Scientist: This site on a bacterial muconolactone isomerase domain-containing protein mixes nonpolar and charged side chains across helices and strands. How does a minibinder cover the greasy parts while accommodating the charges?

The target sequence: MTDQSPASAGRASAFPPVPTTKVLAIARLLAPLTPEQRKTILSEEVPDTVRLFLAGKIDQWWSQQNGNGPVFLMNVTSVAEALALLSALPLGQNGLMEFDFLELGPLRPLHLLLSQGWAKEG

The starting binder: MAADADADADDAAVEELRRQIREILTRNGIDDEYSIERFDSSFDELIREARERGKDPGIIRNAFEILLN

Structure prediction before any mutation:
């Protein structure tokens, strides 16, 4: 009776708020980097960013065609966590890059569809 | 050597990846000896870390492409 699908665990049958399961981080480069600042990006920023990817904190990444820096889809459950990880990178530490964040979760109708097939819950 | 066929291809792919990233650095004006030495050291570490996690080392090149654009 109570062996509900994972998608319905801890939720009523109505349309509950979806949890935040990813955060999209959209970079804003605050000024063009000087040659010395670009060296910093190369020697520290890129390896640290790769490590976030390898640790599973960054799920996907893209260049912005406008030159403002990367977009990261992060495997975190809050903006605070995303900000903490990204602000620890050299560009954030030096006040050279900021991010706009969008919290994301499952599409509301789709999470109900994904949970169907095991049990009905009224 | 026979057991090294996969290792040789893997090593060749890693060296090609290093070459490609060095070209990215050079096109971006990052070609001084200090920066290249730091890159080579970081690259070797990142290759090892990617292999340990079973991840495609190509993500390292992608990071340079993304962060330098």
């Amino acid at each position: 009776m109570t062996d509900q699908s994972p998608a319905s665990a801890g939720r009523a049958s109505a349309f509950p708020p979806v949890p935040t399961t990813k955060v999209l981080a959209i970079a804003r480069l605050l000024a063009p980097l000087t040659p010395e600042q670009r060296k910093t990006i190369l020697s520290e920023e890129v390896p640290d960013t790769v490590r976030l990817f390898l640790a599973g904190k960054i799920d996907q990444w893209w260049s912005q065609q406008n030159g403002n820096g990367p977009v990261f889809l992060m495997n975190v459950t809050s903006v605070a966590e995303a900000l903490a990880l990204l602000s620890a990178l050299p560009l954030g530490q030096n006040g050279l890059m900021e991010f706009d964040f969008l919290e994301l979760g499952p599409l509301r109708p789709l999470h109900l569809l994904l949970s169907q097939g095991w049990a009905k819950e009224g | 050597m026979a057991a090294d066929a996969d290792a040789d291809a893997d090593d060749a792919a890693v060296e090609e990846l290093r070459r490609q990233i060095r070209e990215i650095l050079t096109r971006n004006g990052i070609d001084d000896e200090y920066s290249i030495e730091r890159f080579d050291s970081s690259f070797d570490e990142l290759i090892r870390e990617a292999r340990e996690r079973g991840k495609d080392p190509g993500i390292i090149r992608n990071a340079f492409e993304i962060l330098l654009n």

Colleague: We can compare mutants with the template, the best binder so far. All structures and effects here are predictions, with no binding measurements behind them.

Scientist: Take L68->Y, in the binder's third helix. The leucine only grazes target R38.

Colleague: Predicted affinity is higher, and this mutant becomes the template. Y68 packs against target L42 and V46, hydrogen-bonds to the backbone of target R38 and S43, and also bonds to that arginine through its own backbone. Tyrosine probably suits this spot by offering both a broad ring and a polar tip.

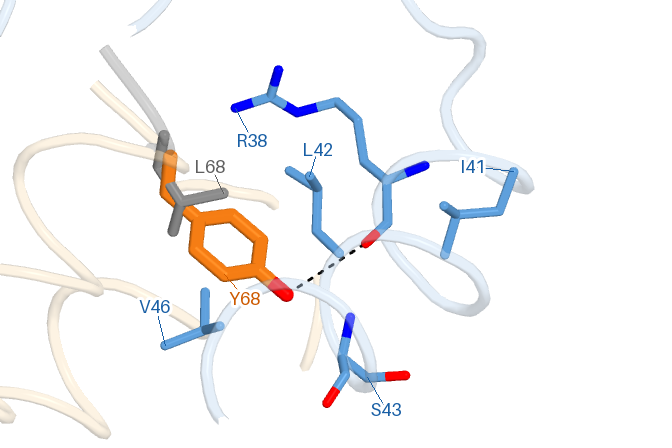
L68->Y near target R38, L42, S43 and V46, with the old side chain gray, the new one orange and target residues blue. Throughout, dashed lines are the polar contacts of just the one model drawn; the text goes by what most predictions agree on, which may be fewer bonds.

Scientist: What about A63->L/Y68->I? The alanine rests on target W61, and the tyrosine makes those contacts you describe.

Colleague: Computed binding goes down sharply. I68 has no hydrogen bonds to the target and hardly reaches its V46. L63 meets target V50 instead, and binder N62 also loses target W61. Either substitution could be responsible.

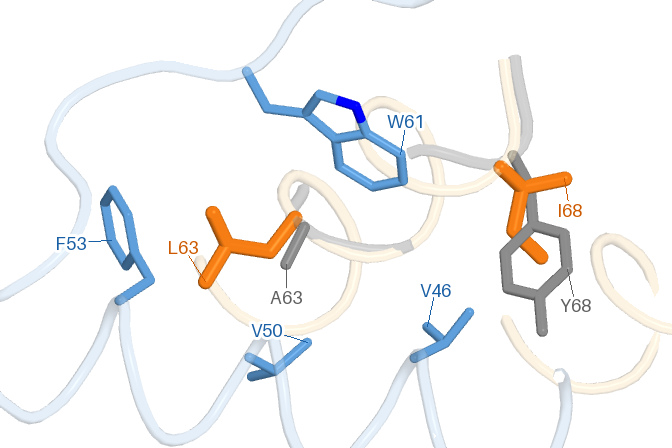
A63->L/Y68->I near target V46, V50 and W61, with the old binder laid onto the new pose.

Scientist: And R38->S/I59->T? The binder's R38, in helix two, forms a salt bridge with target E44. Its I59, in helix three, lies against target F53, L54 and W61.

Colleague: That mutant has lower predicted affinity. S38 finds no lasting partner, T59 keeps only the two aromatics, and binder Y68 loses its bond to target S43. Giving up a charge pair and some nonpolar surface may both cost something.

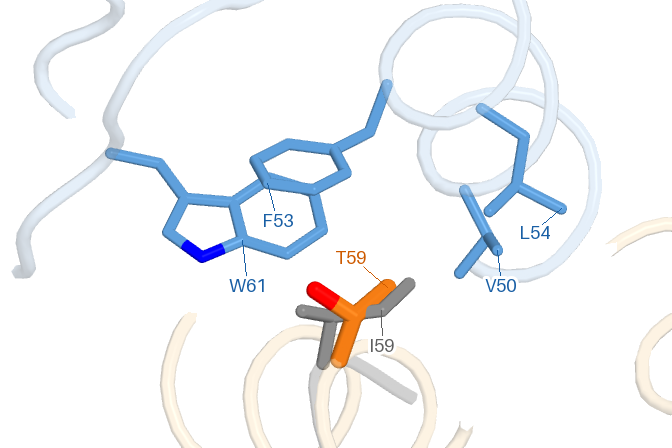
I59->T beside target F53, L54 and W61.

Scientist: How does I66->F/L67->M fare? In helix three, I66 contacts target W61, W62 and P70, while L67 contacts target E45, V46, T49 and P70.

Colleague: Computed binding goes down. F66 merely brushes target W61 and S63, and M67 shifts to target L42 and V46, so neither covers the proline. Both remain nonpolar, which suggests that shape matters here too.

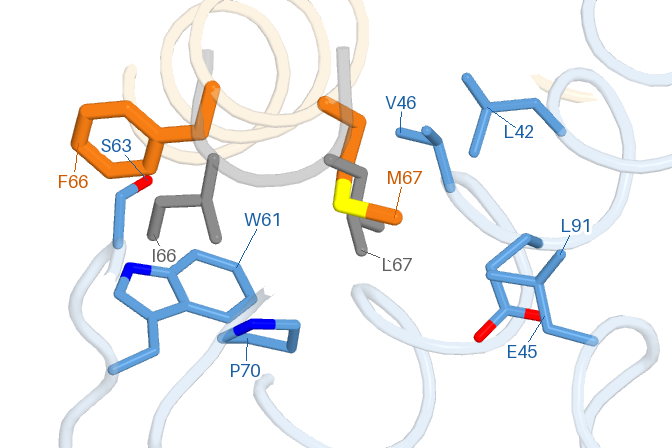
I66->F/L67->M near target L42, V46, W61, S63 and P70.

Scientist: Consider A50->W/I66->V. A50, in helix two, has only marginal contact with target L54, and I66 sits on the target's tryptophans and proline.

Colleague: Predicted affinity is far lower, and the binder's placement is too uncertain to read contacts from. Tryptophan adds considerable bulk and valine removes a carbon, but the blame can't be assigned.

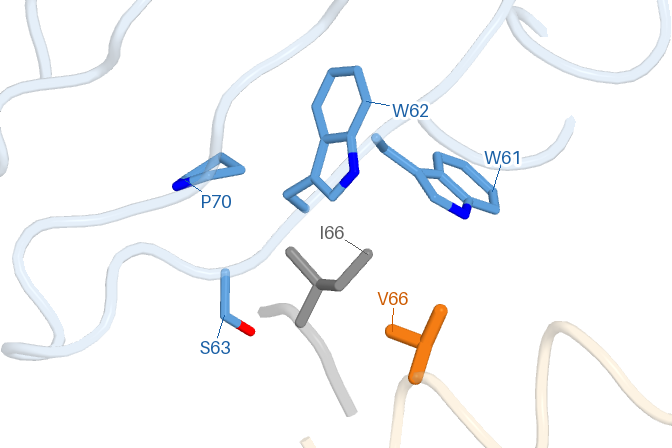
I66->V near target W61, W62 and P70, with the mutant laid onto the template's pose.

Scientist: What happens with L46->Q/I59->V? L46, in helix two, touches target P47, V50 and R51, and I59 touches target F53, L54 and W61.

Colleague: The pair brings computed binding down. Q46 loses target R51, and V59 retains only target F53. New contacts appear elsewhere, including a backbone hydrogen bond from binder I66 to target S63, but apparently don't compensate for thinner nonpolar packing.

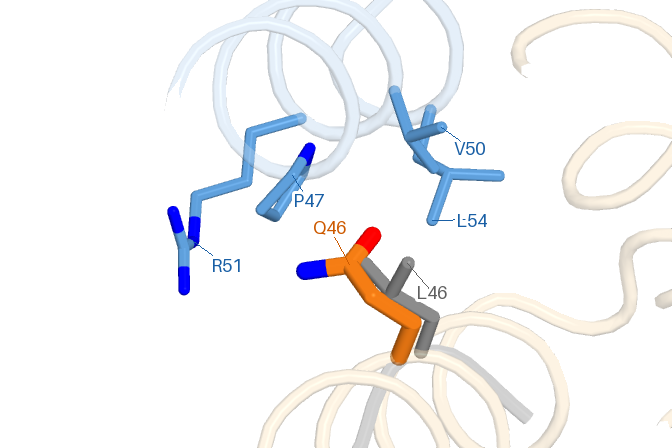
L46->Q beside target P47, V50, R51 and L54.

Scientist: In helix one, N28 hydrogen-bonds to target R38. What does N28->E do?

Colleague: Predicted affinity is essentially unchanged, so the template keeps its asparagine. E28 forms a salt bridge with the same arginine. The added attraction may be offset by the cost of taking charged groups partly out of water.

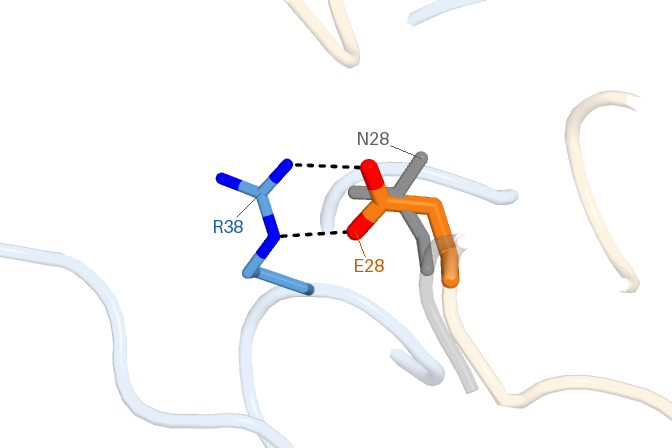
N28->E beside target R38.

Scientist: Then I30->E/R53->I? The loop residue I30 leans on target K39, and R53, in helix two, hydrogen-bonds to the backbone of target L54.

Colleague: There is a large drop in computed binding. E30 touches target R38 and K39 and bonds to the lysine's backbone, but forms no salt bridge. I53 packs on target L54 without a hydrogen bond. Binder Y68 also loses both bonds to the target backbone, so the harm may extend beyond the substituted positions.

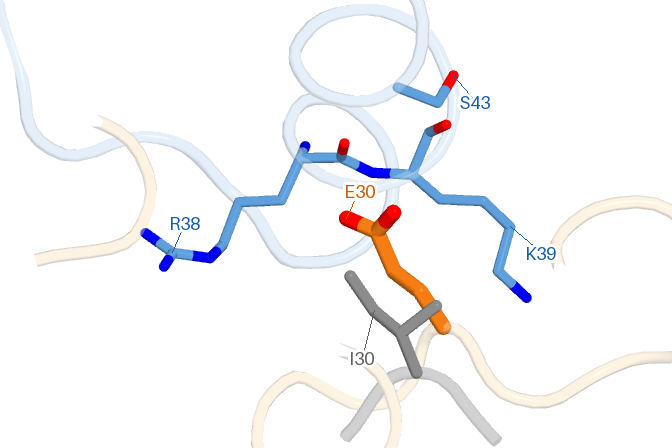
I30->E near target R38, K39 and S43.

Scientist: How about R38->Y/A63->T? The binder's arginine pairs with target E44, and its alanine sits against target W61.

Colleague: Predicted affinity ends up much lower. Y38 lies on target E44 and P47 and hydrogen-bonds to target D48, while T63 touches target V50 and W61. However, the arginine's salt bridge is gone, as is the one from binder E49 to target R51. Binder I59 and N62 also leave target W61. Those losses plausibly outweigh the gains.

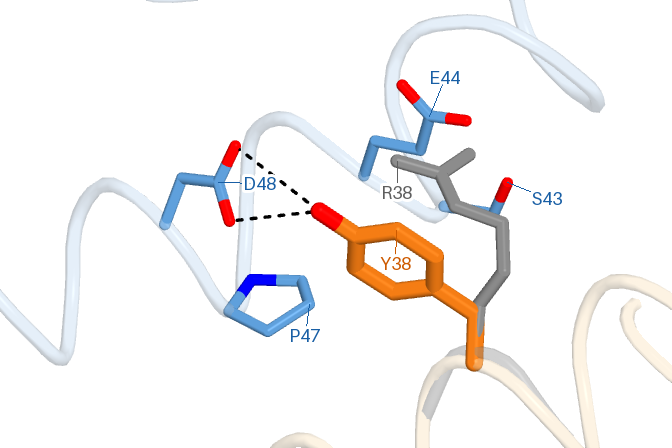
R38->Y near target E44, P47 and D48, with the old binder laid onto the new pose.

Scientist: Suppose we take I30->R/R53->K, replacing the isoleucine on target K39 and the arginine bonded to the backbone of target L54.

Colleague: Down goes computed binding. R30 still touches target K39, putting like charges close together, and K53 contacts target L54 without the hydrogen bond. Binder Y68 again loses its bonds to the target backbone. Both mutants with a charge at position 30 share that loss, hinting that I30 helps seat the tyrosine, though both also alter position 53.

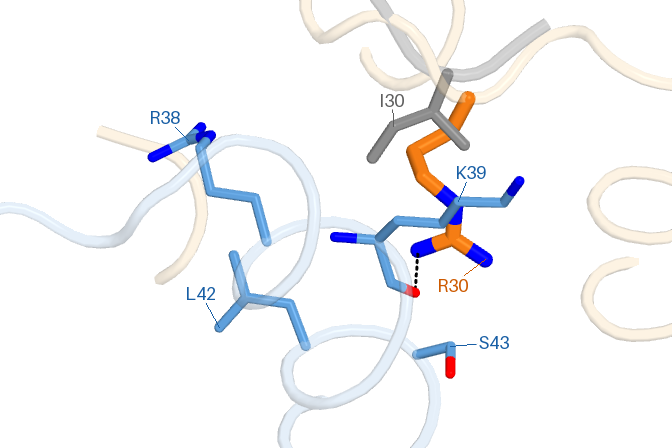
I30->R near target R38, K39, L42 and S43.

Scientist: What of R38->P/Y68->A? The binder's R38 bridges to target E44, and its Y68 engages target R38, L42, S43 and V46.

Colleague: This gives lower predicted affinity. P38 has no stable target contact, and A68 retains only its own backbone bond to target R38. Losing the ring and salt bridge could explain it, and proline may also strain helix two.

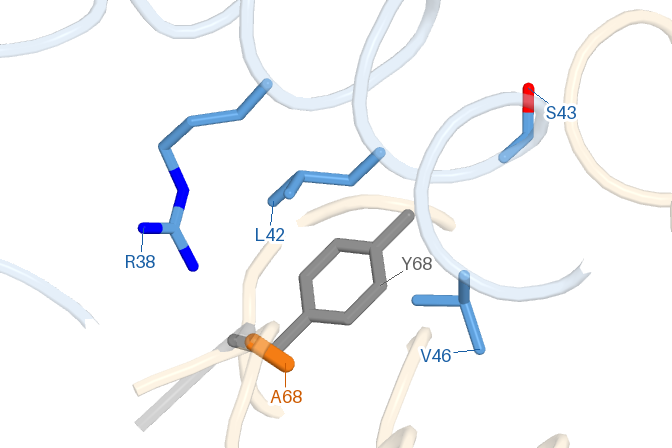
Y68->A near target R38, L42, S43 and V46.

Scientist: And R53->K/F64->Y? R53 bonds to the backbone of target L54, while F64, in helix three, rests on target V46.

Colleague: Computed binding goes up, and both substitutions join Y68 in the template. Y64 still rests on target V46, and K53 scarcely reaches target L54. These contacts don't explain the gain, and neither substitution can be credited alone.

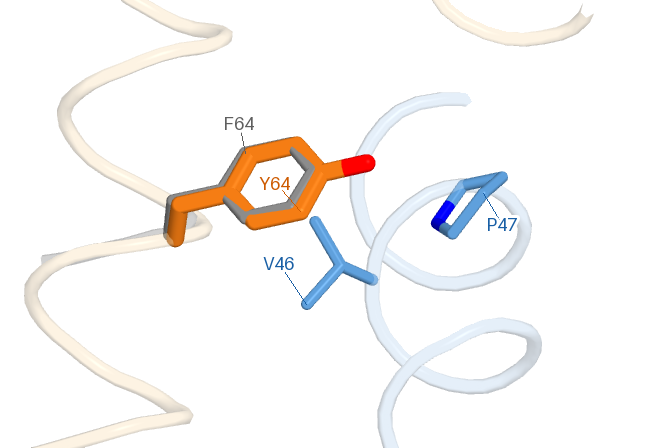
F64->Y beside target V46 and P47.

Scientist: What does L46->Y do by itself? The leucine covers target P47, V50 and R51.

Colleague: It leaves predicted affinity far lower. Y46 keeps those partners, adds target L54 and hydrogen-bonds to the backbone of target P47. But binder E49 loses its salt bridge to target R51, and binder Y68 loses its packing and backbone bond on target R38. The larger ring probably dislodges other parts of the interface.

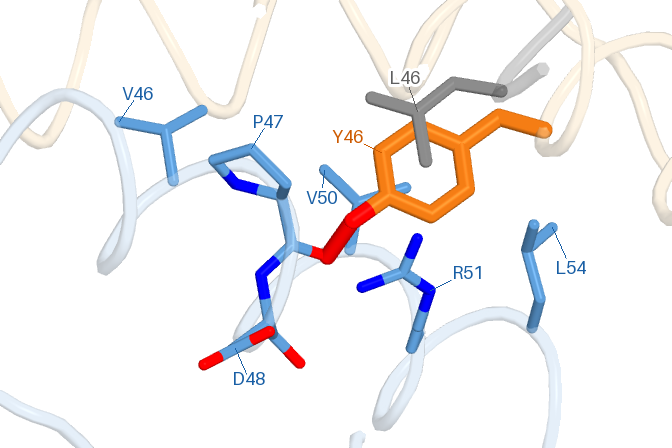
L46->Y near target P47, V50, R51 and L54.

Scientist: Take I66->E, where the isoleucine packs against target W61, W62 and P70.

Colleague: Computed binding goes down steeply. E66 hydrogen-bonds to target S63 but abandons all three nonpolar partners. A carboxylate favors water, so it is likely a poor cover for those rings.

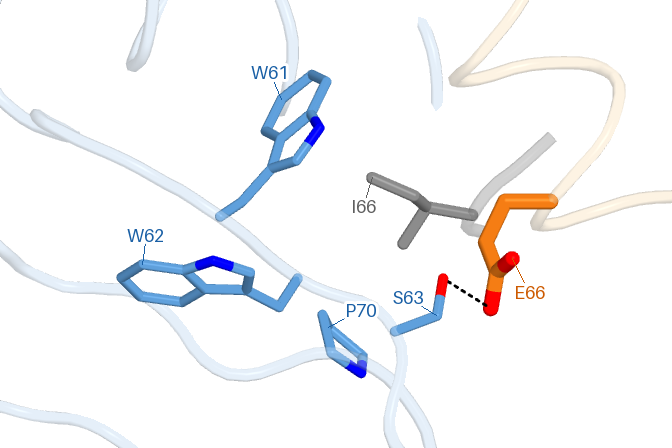
I66->E near target W61, W62, S63 and P70.

Scientist: And A63->E, replacing the methyl group that touches target W61?

Colleague: Predicted affinity is much lower. E63 contacts target V46, T49, V50 and W61, placing a charge in largely nonpolar surroundings with no salt bridge. Binder L67 and Y68 lose contacts too. Given the leucine and threonine mutants, limited room may be a further problem, although those carry second substitutions.

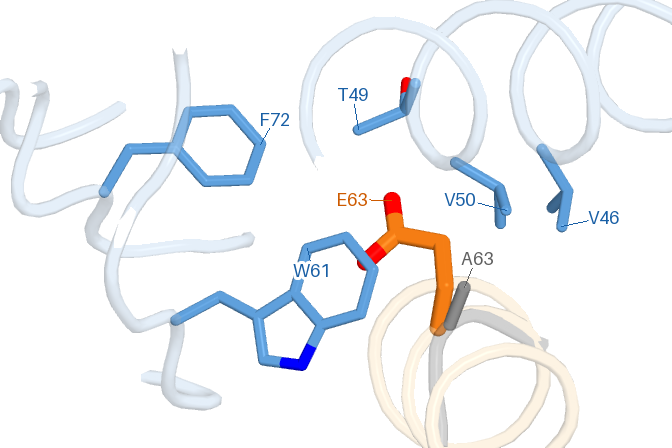
A63->E among target V46, T49, V50 and W61.

Scientist: How about A50->L/I59->M? In this template, A50 touches target L54, and I59 touches target F53 and W61.

Colleague: The result is a big fall in computed binding. L50 still meets target L54, and M59 reaches target F53, L54 and W61, so the contacts offer no clear explanation. Crowding at position 50 would also fit the tryptophan mutant, but that is conjecture.

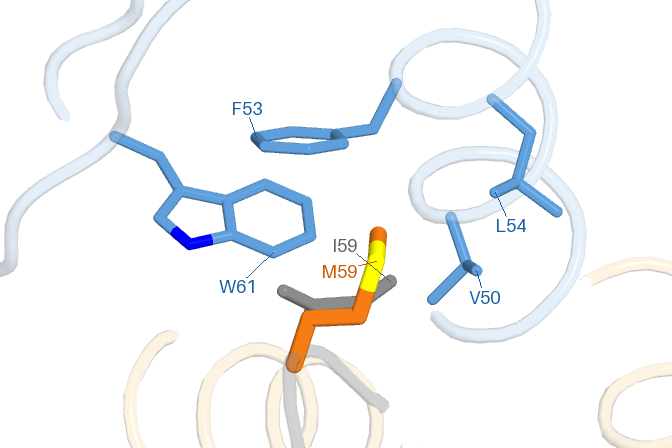
I59->M beside target F53, L54 and W61.

Scientist: What about I66->S, again replacing the side chain on target W61, W62 and P70?

Colleague: Predicted affinity is lower by a wide margin. S66 makes no persistent target contact, and binder L46 loses target R51. Serine is uncharged, so this and the glutamate result together suggest that the isoleucine's nonpolar packing is what counts.

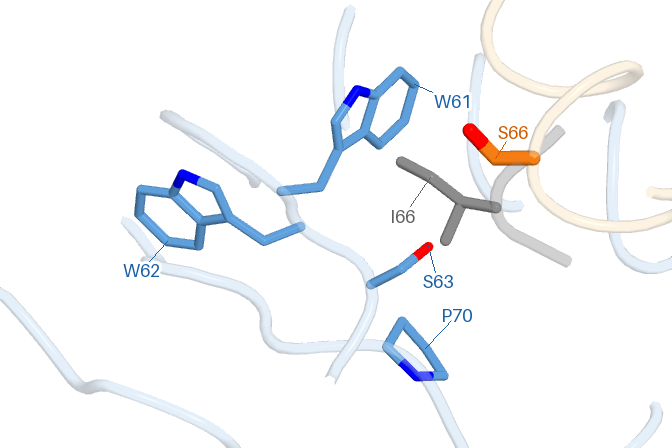
I66->S near target W61, W62, S63 and P70.

Scientist: Which design comes out best overall?

Colleague: The template carrying R53->K/F64->Y/L68->Y. Its predicted affinity is far higher than the starting binder's, and its interface is modelled with confidence.

Its sequence: MAADADADADDAAVEELRRQIREILTRNGIDDEYSIERFDSSFDELIREAREKGKDPGIIRNAYEILYN

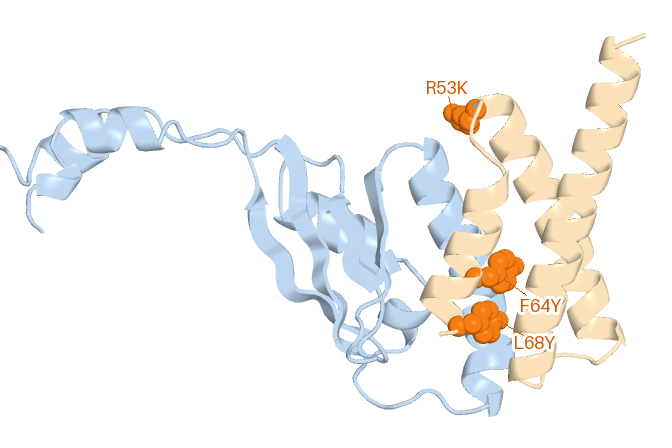
The final complex, with the target pale blue, the binder pale orange and side chains that differ from the start as orange spheres.

Scientist: So what does this target want from a binder?

Colleague: The predictions favor a closely fitted nonpolar core. The clearest cases are tyrosine at binder position 68, packing on target L42 and V46 while bonding to nearby backbone, isoleucine at 66 on target W61, W62 and P70, leucine at 46 on target P47, V50 and R51, and a small alanine at 63 against target W61. Evidence for keeping binder I30, A50, I59 and L67 is weaker, coming from paired substitutions, and K53 and Y64 are supported only together.

Around that core, the modelled interface matches charges: binder D32 with target K39, binder R38 with target E44, and binder E45 and E49 with target R51. Position 28 accepts asparagine or glutamate. The predictions argue against charge at 63, polar side chains at 66, a bulky ring at 46, and new contacts that come at the expense of those made by Y68.